# Side-chain replacements in a minibinder against an Ada metal-binding domain protein

Target sequence: MQPRRNYPTRYLGDANPNRKRHVHDLANEKPSCAIHAIEWAHNAVTFGTKEEAYAAGYTPCVFCMPYERGAD

Starting binder sequence: LNLSERRLNRATTILSAKKNGAPVSPAVQRRAVRQVAREMLRMGFSEEEVKAMGGYYDRSTRRLLDRIVEEVA

Co-folded model of the target and the binder:
């Protein structure tokens, strides 16, 4: 069973300055998103919409948001 | 998705299927693990963080991930 997340919003950003600032779609979370590592480092930032995350400079994660990374 | 992104999505699908009991050859499994590990390292996760992700998969995938992270790092 995959871990349950208890965030009020669908989208979660990784604010770690040493990592790429990806936004993750928690409704489509994959293990490779490593959400636990983001939480452990206290880097989780929540967004109500993907557009808010993009405006804040986050880019879509290839694992959980492939539909946002371009045509195909 | 570009070609690289399609390969990453397929890789995650393969590893999930293996965890659920689908037959996956060692060569296919190794390629999938390598693809995921490389992308996570490119994203800025540490080797230890990449290895910890393996806890969501079966033991053979997790053990293979441990070995491959050292190879691609």

The target is an Ada DNA repair metal-binding domain-containing protein from Thermodesulfobacteriota, possibly a single domain of it. The 73-residue binder initially lays helices 1 and 2 against a nonpolar target loop around Val62 and Phe63. Helix 3 and its flanking loops reach target Arg19 and the stretch from Pro31 to Ala37.

All structures and binding effects here are inferred by computation, not observed. Each design is compared with the reference, the best design up to that point. Replacements are always in the binder, and target residues are labelled as such.

## The Arg19 edge and outlying contacts

Glu49Lys alters a helix 3 residue that forms a salt bridge with target Arg19 and rests against target Ala37. The design is inferior by the score and has no reliable pose. Lysine puts a positive charge opposite the arginine, probably turning attraction into repulsion.

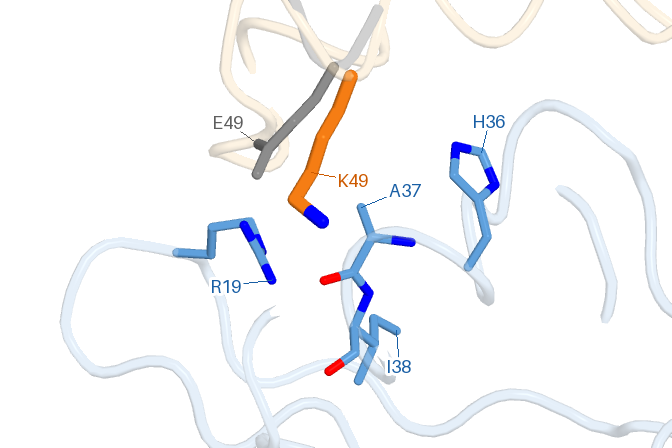
Glu49Lys overlaid on the reference pose near target Arg19 and Ala37, with the old side chain gray, the new one orange and target residues blue. Throughout, dashed lines are the polar contacts of just the one model drawn; the text follows the consensus of the predictions, so the two can differ.

In Leu1Ile + Phe45Val, the terminal leucine touches target Pro66 and makes a backbone hydrogen bond with target Gly70, while the loop phenylalanine covers target Arg19, Ala34 and Ala37. By the score, the pair is inferior. Its placement is uncertain. Valine may be too short to stand in for the ring, though either replacement could be responsible.

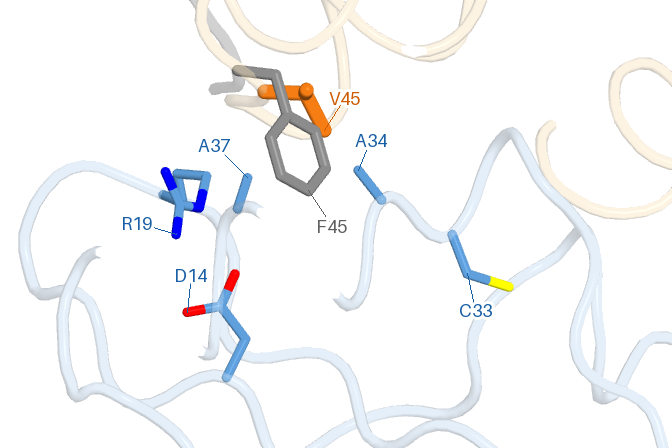
Phe45Val overlaid on the reference pose, with target Arg19, Ala34 and Ala37.

Tyr57Arg replaces a loop residue lying against target Pro31. The result is inferior, with no dependable model of the complex. Aromatic rings pack well on proline, and a flexible, charged chain is probably a poor substitute in this arrangement.

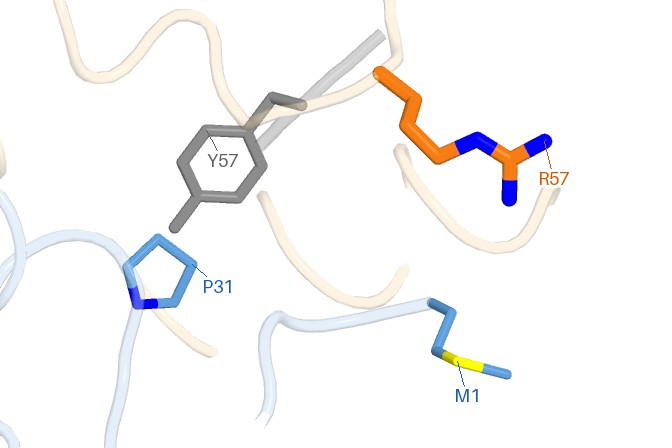
Tyr57Arg overlaid on the reference pose, with target Met1 and Pro31.

Phe45Glu puts an acid in place of the ring over target Arg19, Ala34 and Ala37. The score rates it inferior, and the binder finds no clear position. Although glutamate could pair with the arginine, the alanines and the arginine's aliphatic stem appear to favor nonpolar cover.

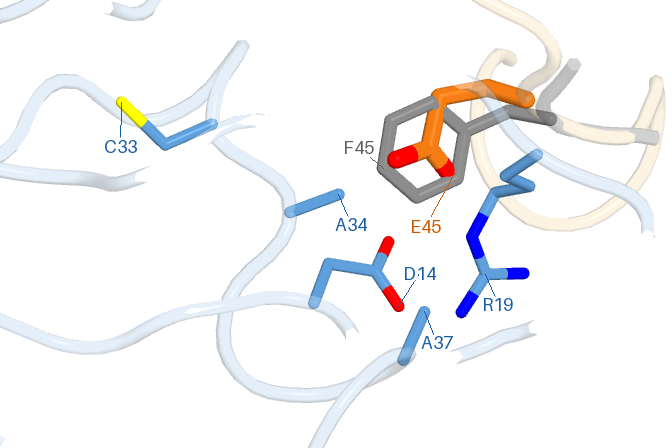
Phe45Glu overlaid on the reference pose, with target Asp14, Arg19, Ala34 and Ala37.

Glu5Ile + Val36Ala changes a helix 1 glutamate, which touches target Val62 and pairs with target Arg69, and a helix 2 valine against target Phe63. This design proves inferior. No trustworthy pose emerges, and the loss of charge cannot be separated from the loss of nonpolar bulk.

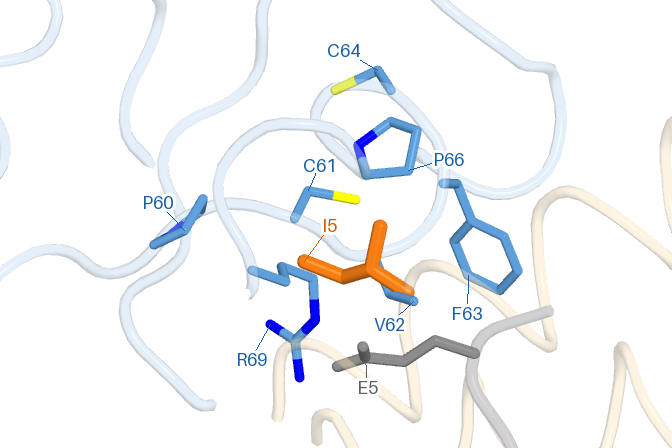
Glu5Ile overlaid on the reference pose, with target Val62, Phe63 and Arg69.

Arg6Asn + Phe45Leu removes a salt-bridge partner of target Asp72, along with the ring over target Arg19 and the alanines. The combination is inferior by the score. Its contacts are unresolved. Leucine keeps hydrophobicity without the flat face, but the missing charge may matter as well.

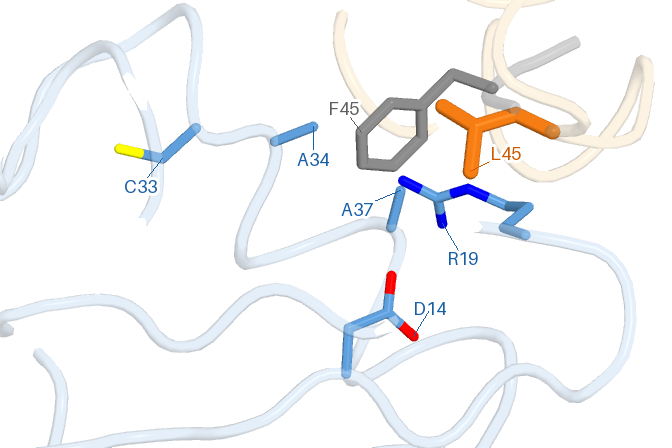
Phe45Leu, with target Arg19, Ala34 and Ala37.

Phe45Tyr + Ala52Asp adds a hydroxyl to the same ring and an acid at a helix 3 position with no persistent target contact. The reference remains superior. The variant cannot be placed with confidence; either new polar group might be costly to bury.

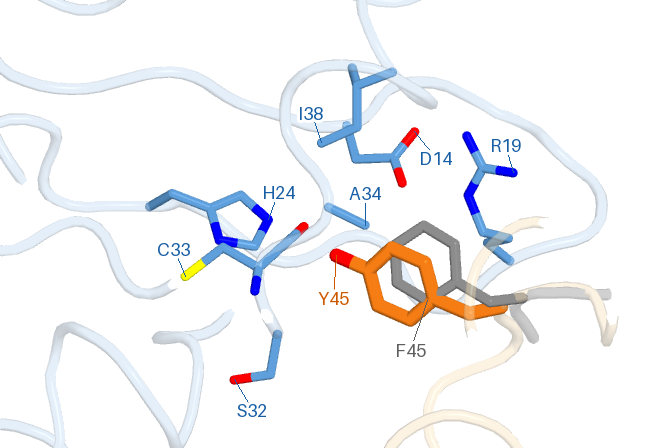
Phe45Tyr overlaid on the reference pose, with target Asp14, Arg19, His24 and Ala34.

## Helix 1 and the Phe63 loop

Leu3Arg changes a helix 1 residue that has no lasting contact with the target. The design is superior by the score and becomes the reference. Arg3 also stays clear of the target, while binder Tyr56 gains contact with target His36. Arginine may suit an exposed position better, but the contacts offer no direct explanation.

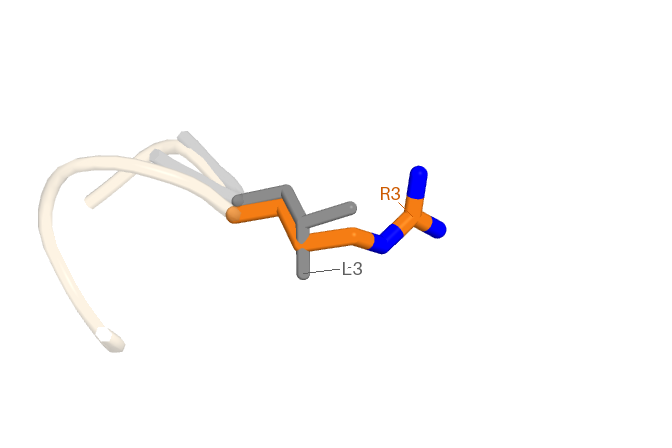
Leu3Arg, with no target residue near enough to be drawn.

Leu8Tyr + Phe45Arg enlarges a helix 1 residue against target Val62 and Phe63, and replaces the ring now touching target Arg19 and Ala34. The outcome is far inferior, with no credible pose. Arginine beside target Arg19 is a plausible cause, although this pair does not isolate it.

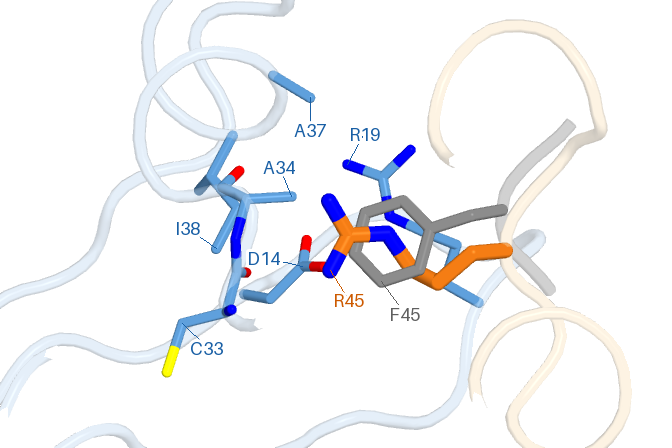
Phe45Arg overlaid on the reference pose, with target Arg19, Ala34 and Ala37.

Met40His + Glu49Lys alters a helix 2 methionine touching target Ser32 and Phe63, together with the partner of target Arg19. By the score it is markedly inferior, and the interface is undefined. The charge reversal is already unfavorable alone, so histidine's share is unknown.

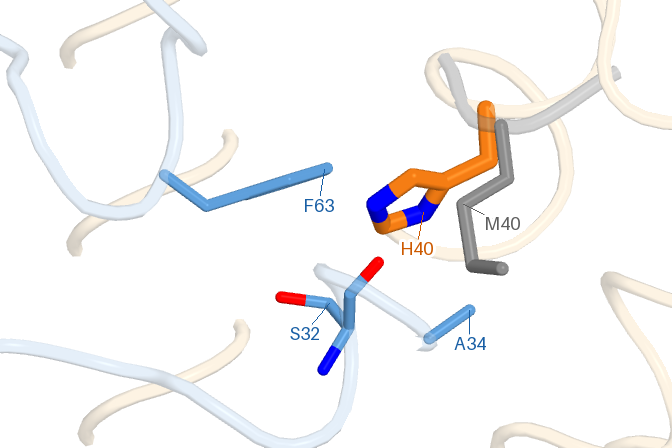
Met40His overlaid on the reference pose, with target Ser32, Ala34 and Phe63.

Glu49Asp + Tyr56Phe shortens the acid paired with target Arg19 and takes the hydroxyl from a ring against target Pro31 and His36. The design is inferior by a wide margin. It yields no reliable complex. Aspartate may fall short of the arginine, or the hydroxyl may matter in a way the contacts do not show.

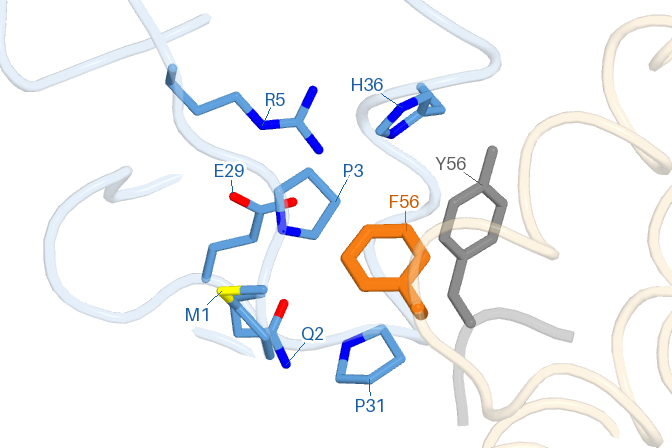
Tyr56Phe, with target Pro3, Glu29, Pro31 and His36.

Glu5Tyr + Phe45Val places a ring beside target Val62 and Arg69 and removes the one over target Arg19 and Ala34. The score finds it far inferior. The pose is again uncertain, as with the earlier Val45 design, which casts suspicion on valine without clearing tyrosine.

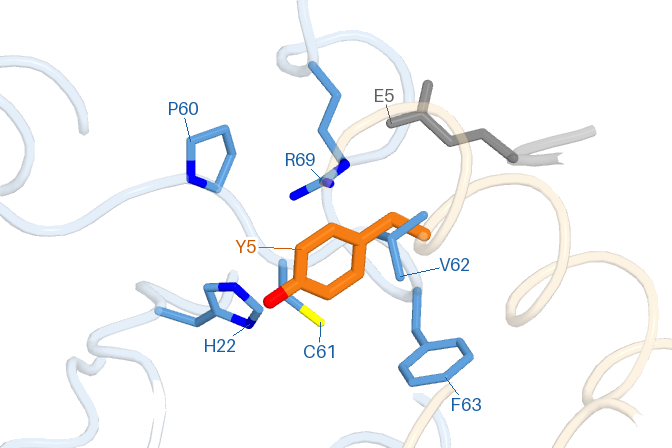
Glu5Tyr overlaid on the reference pose, with target Val62, Phe63 and Arg69.

Glu5Arg + Tyr57Lys introduces positive charges at the partner of target Arg69 and at the ring on target Pro31. This pair is greatly inferior and has no settled placement. Repulsion from target Arg69 could contribute, as could lost proline packing, in line with Tyr57Arg.

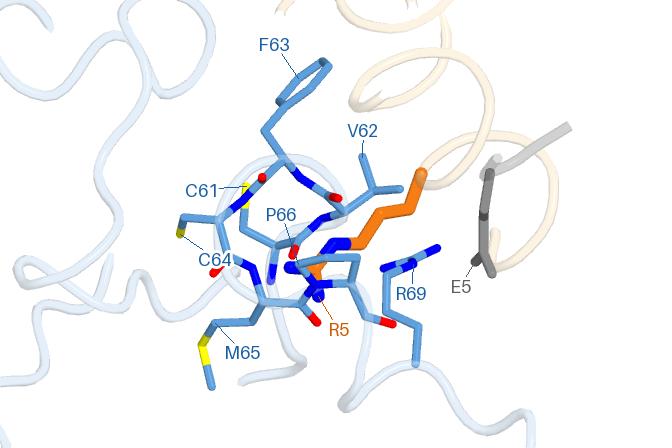
Glu5Arg overlaid on the reference pose, with target Val62, Pro66 and Arg69.

## The surface from Pro31 to His36

Glu5Gln + Met53Gln neutralizes the glutamate at target Val62 and Arg69, and replaces a helix 3 methionine lying on target Pro31 and Ser32. The design is far superior by the score, and both replacements enter the reference.

The pose shifts. Gln5 gives up the salt bridge and rests on target Phe63, while Gln53 touches target Ala34 and hydrogen-bonds to the backbone of target Pro31. Binder Leu1 moves from target Pro66 to Val62 and Phe63, and binder Leu8 exchanges target Val62 for Ser32. An amide that satisfies exposed backbone may favor this seating, but neither glutamine can be credited alone.

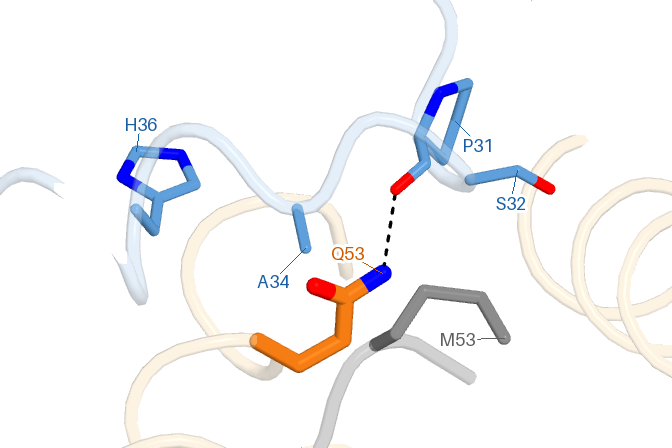
Met53Gln, with target Pro31, Ser32, Ala34 and His36.

Asn9Thr + Gln53Ile replaces two amides. Asn9 hydrogen-bonds to target Ser32 and touches target Phe63, and Gln53 bonds to the target Pro31 backbone. The result is far inferior. In another shift of pose, Thr9 only grazes target Pro66, Ile53 lies on target Pro31 and Ser32, and binder Leu1 and Gln5 leave target Phe63. The lost hydrogen bonds probably help hold the reference arrangement.

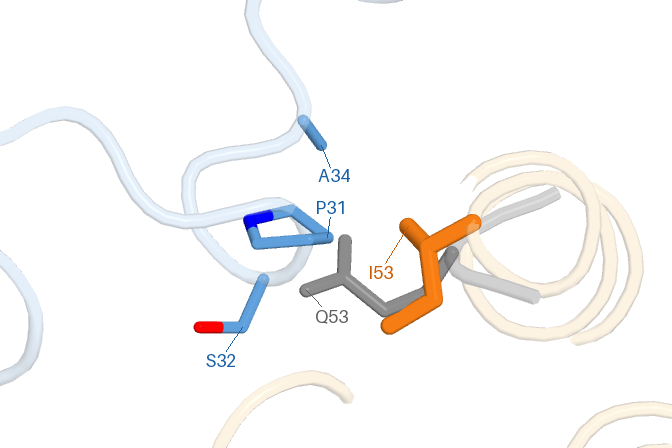
Gln53Ile with the old binder overlaid on the new pose, showing target Pro31, Ser32 and Ala34.

Leu8Tyr + Gly55Ala changes a leucine against target Ser32 and Phe63, and a helix 3 glycine whose backbone hydrogen-bonds to target His36. The score rates the pair superior, and it becomes the reference.

Tyr8 keeps the leucine's contacts and adds a hydrogen bond to the target Ser32 backbone. Ala55 packs against target His36, and binder Gln53 now bonds to the backbone of target His36 and Ala37. Binder Thr12 still touches target Ser32 but loses its hydrogen bond there. Tyrosine's dual character and alanine's helix preference may both help. The earlier Tyr8 result may therefore reflect its Arg45 partner or the different pose.

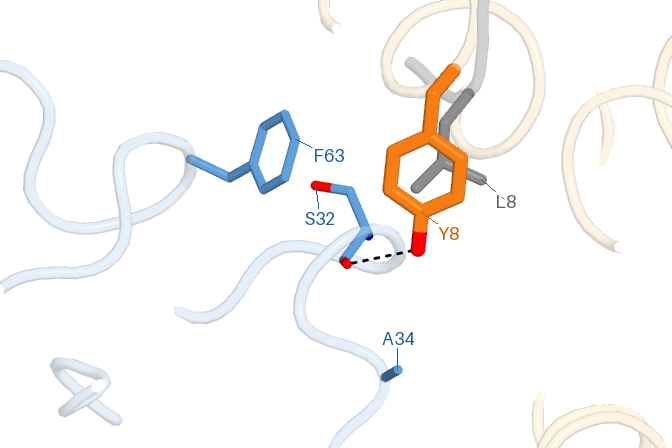
Leu8Tyr, with target Ser32, Ala34 and Phe63.

Met43Glu + Tyr56Gln alters a helix 2 residue that just brushes target Arg19 and a ring that contacts target Pro3, Pro31 and His36. The design is far inferior by the score, with no dependable pose. Losing the ring's broad packing is a likely cause, though the added charge is not tested separately.

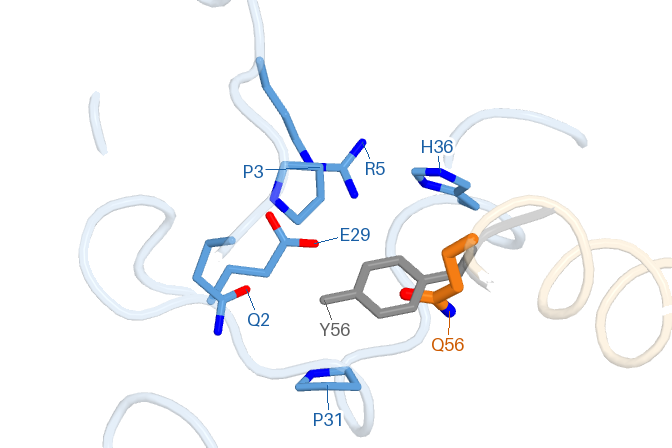
Tyr56Gln overlaid on the reference pose, with target Pro3, Pro31 and His36.

## The interface as a whole

The best design carries Leu3Arg + Glu5Gln + Leu8Tyr + Met53Gln + Gly55Ala. It is far superior to the start by the score, and its interface is predicted with confidence.

Final binder sequence: LNRSQRRYNRATTILSAKKNGAPVSPAVQRRAVRQVAREMLRMGFSEEEVKAQGAYYDRSTRRLLDRIVEEVA

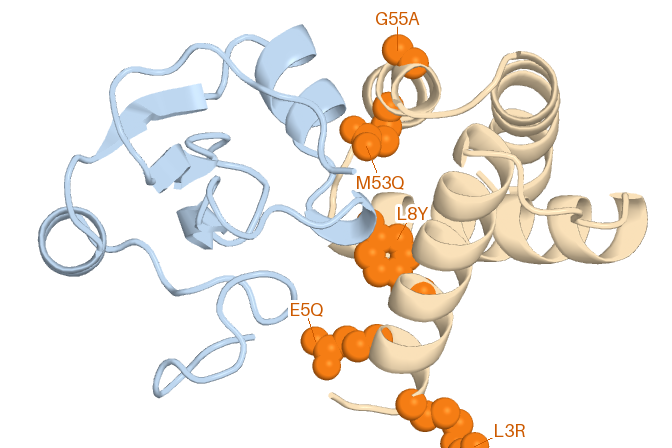
The final complex, with the target pale blue, the binder pale orange and side chains that differ from the start as orange spheres.

The predictions favor three connected patches. At target Arg19, they favor binder Glu49 for the salt bridge and Phe45 for nonpolar cover extending over target Ala34, Ala37 and Ile38. At target Ser32 and Phe63, they favor side chains that both pack and hydrogen-bond, namely binder Tyr8 and Asn9, supported by Leu1 and a neutral Gln5. Around target Pro31 and His36, they favor an aromatic Tyr56, a small Ala55 and a Gln53 amide that reaches the target backbone.

The predictions disfavor lysine at binder position 49, an acid at 45 and arginine at 57. Paired replacements also suggest, less firmly, avoiding other substitutes for Phe45, changes to Tyr56, and loss of the amides at 9 and 53.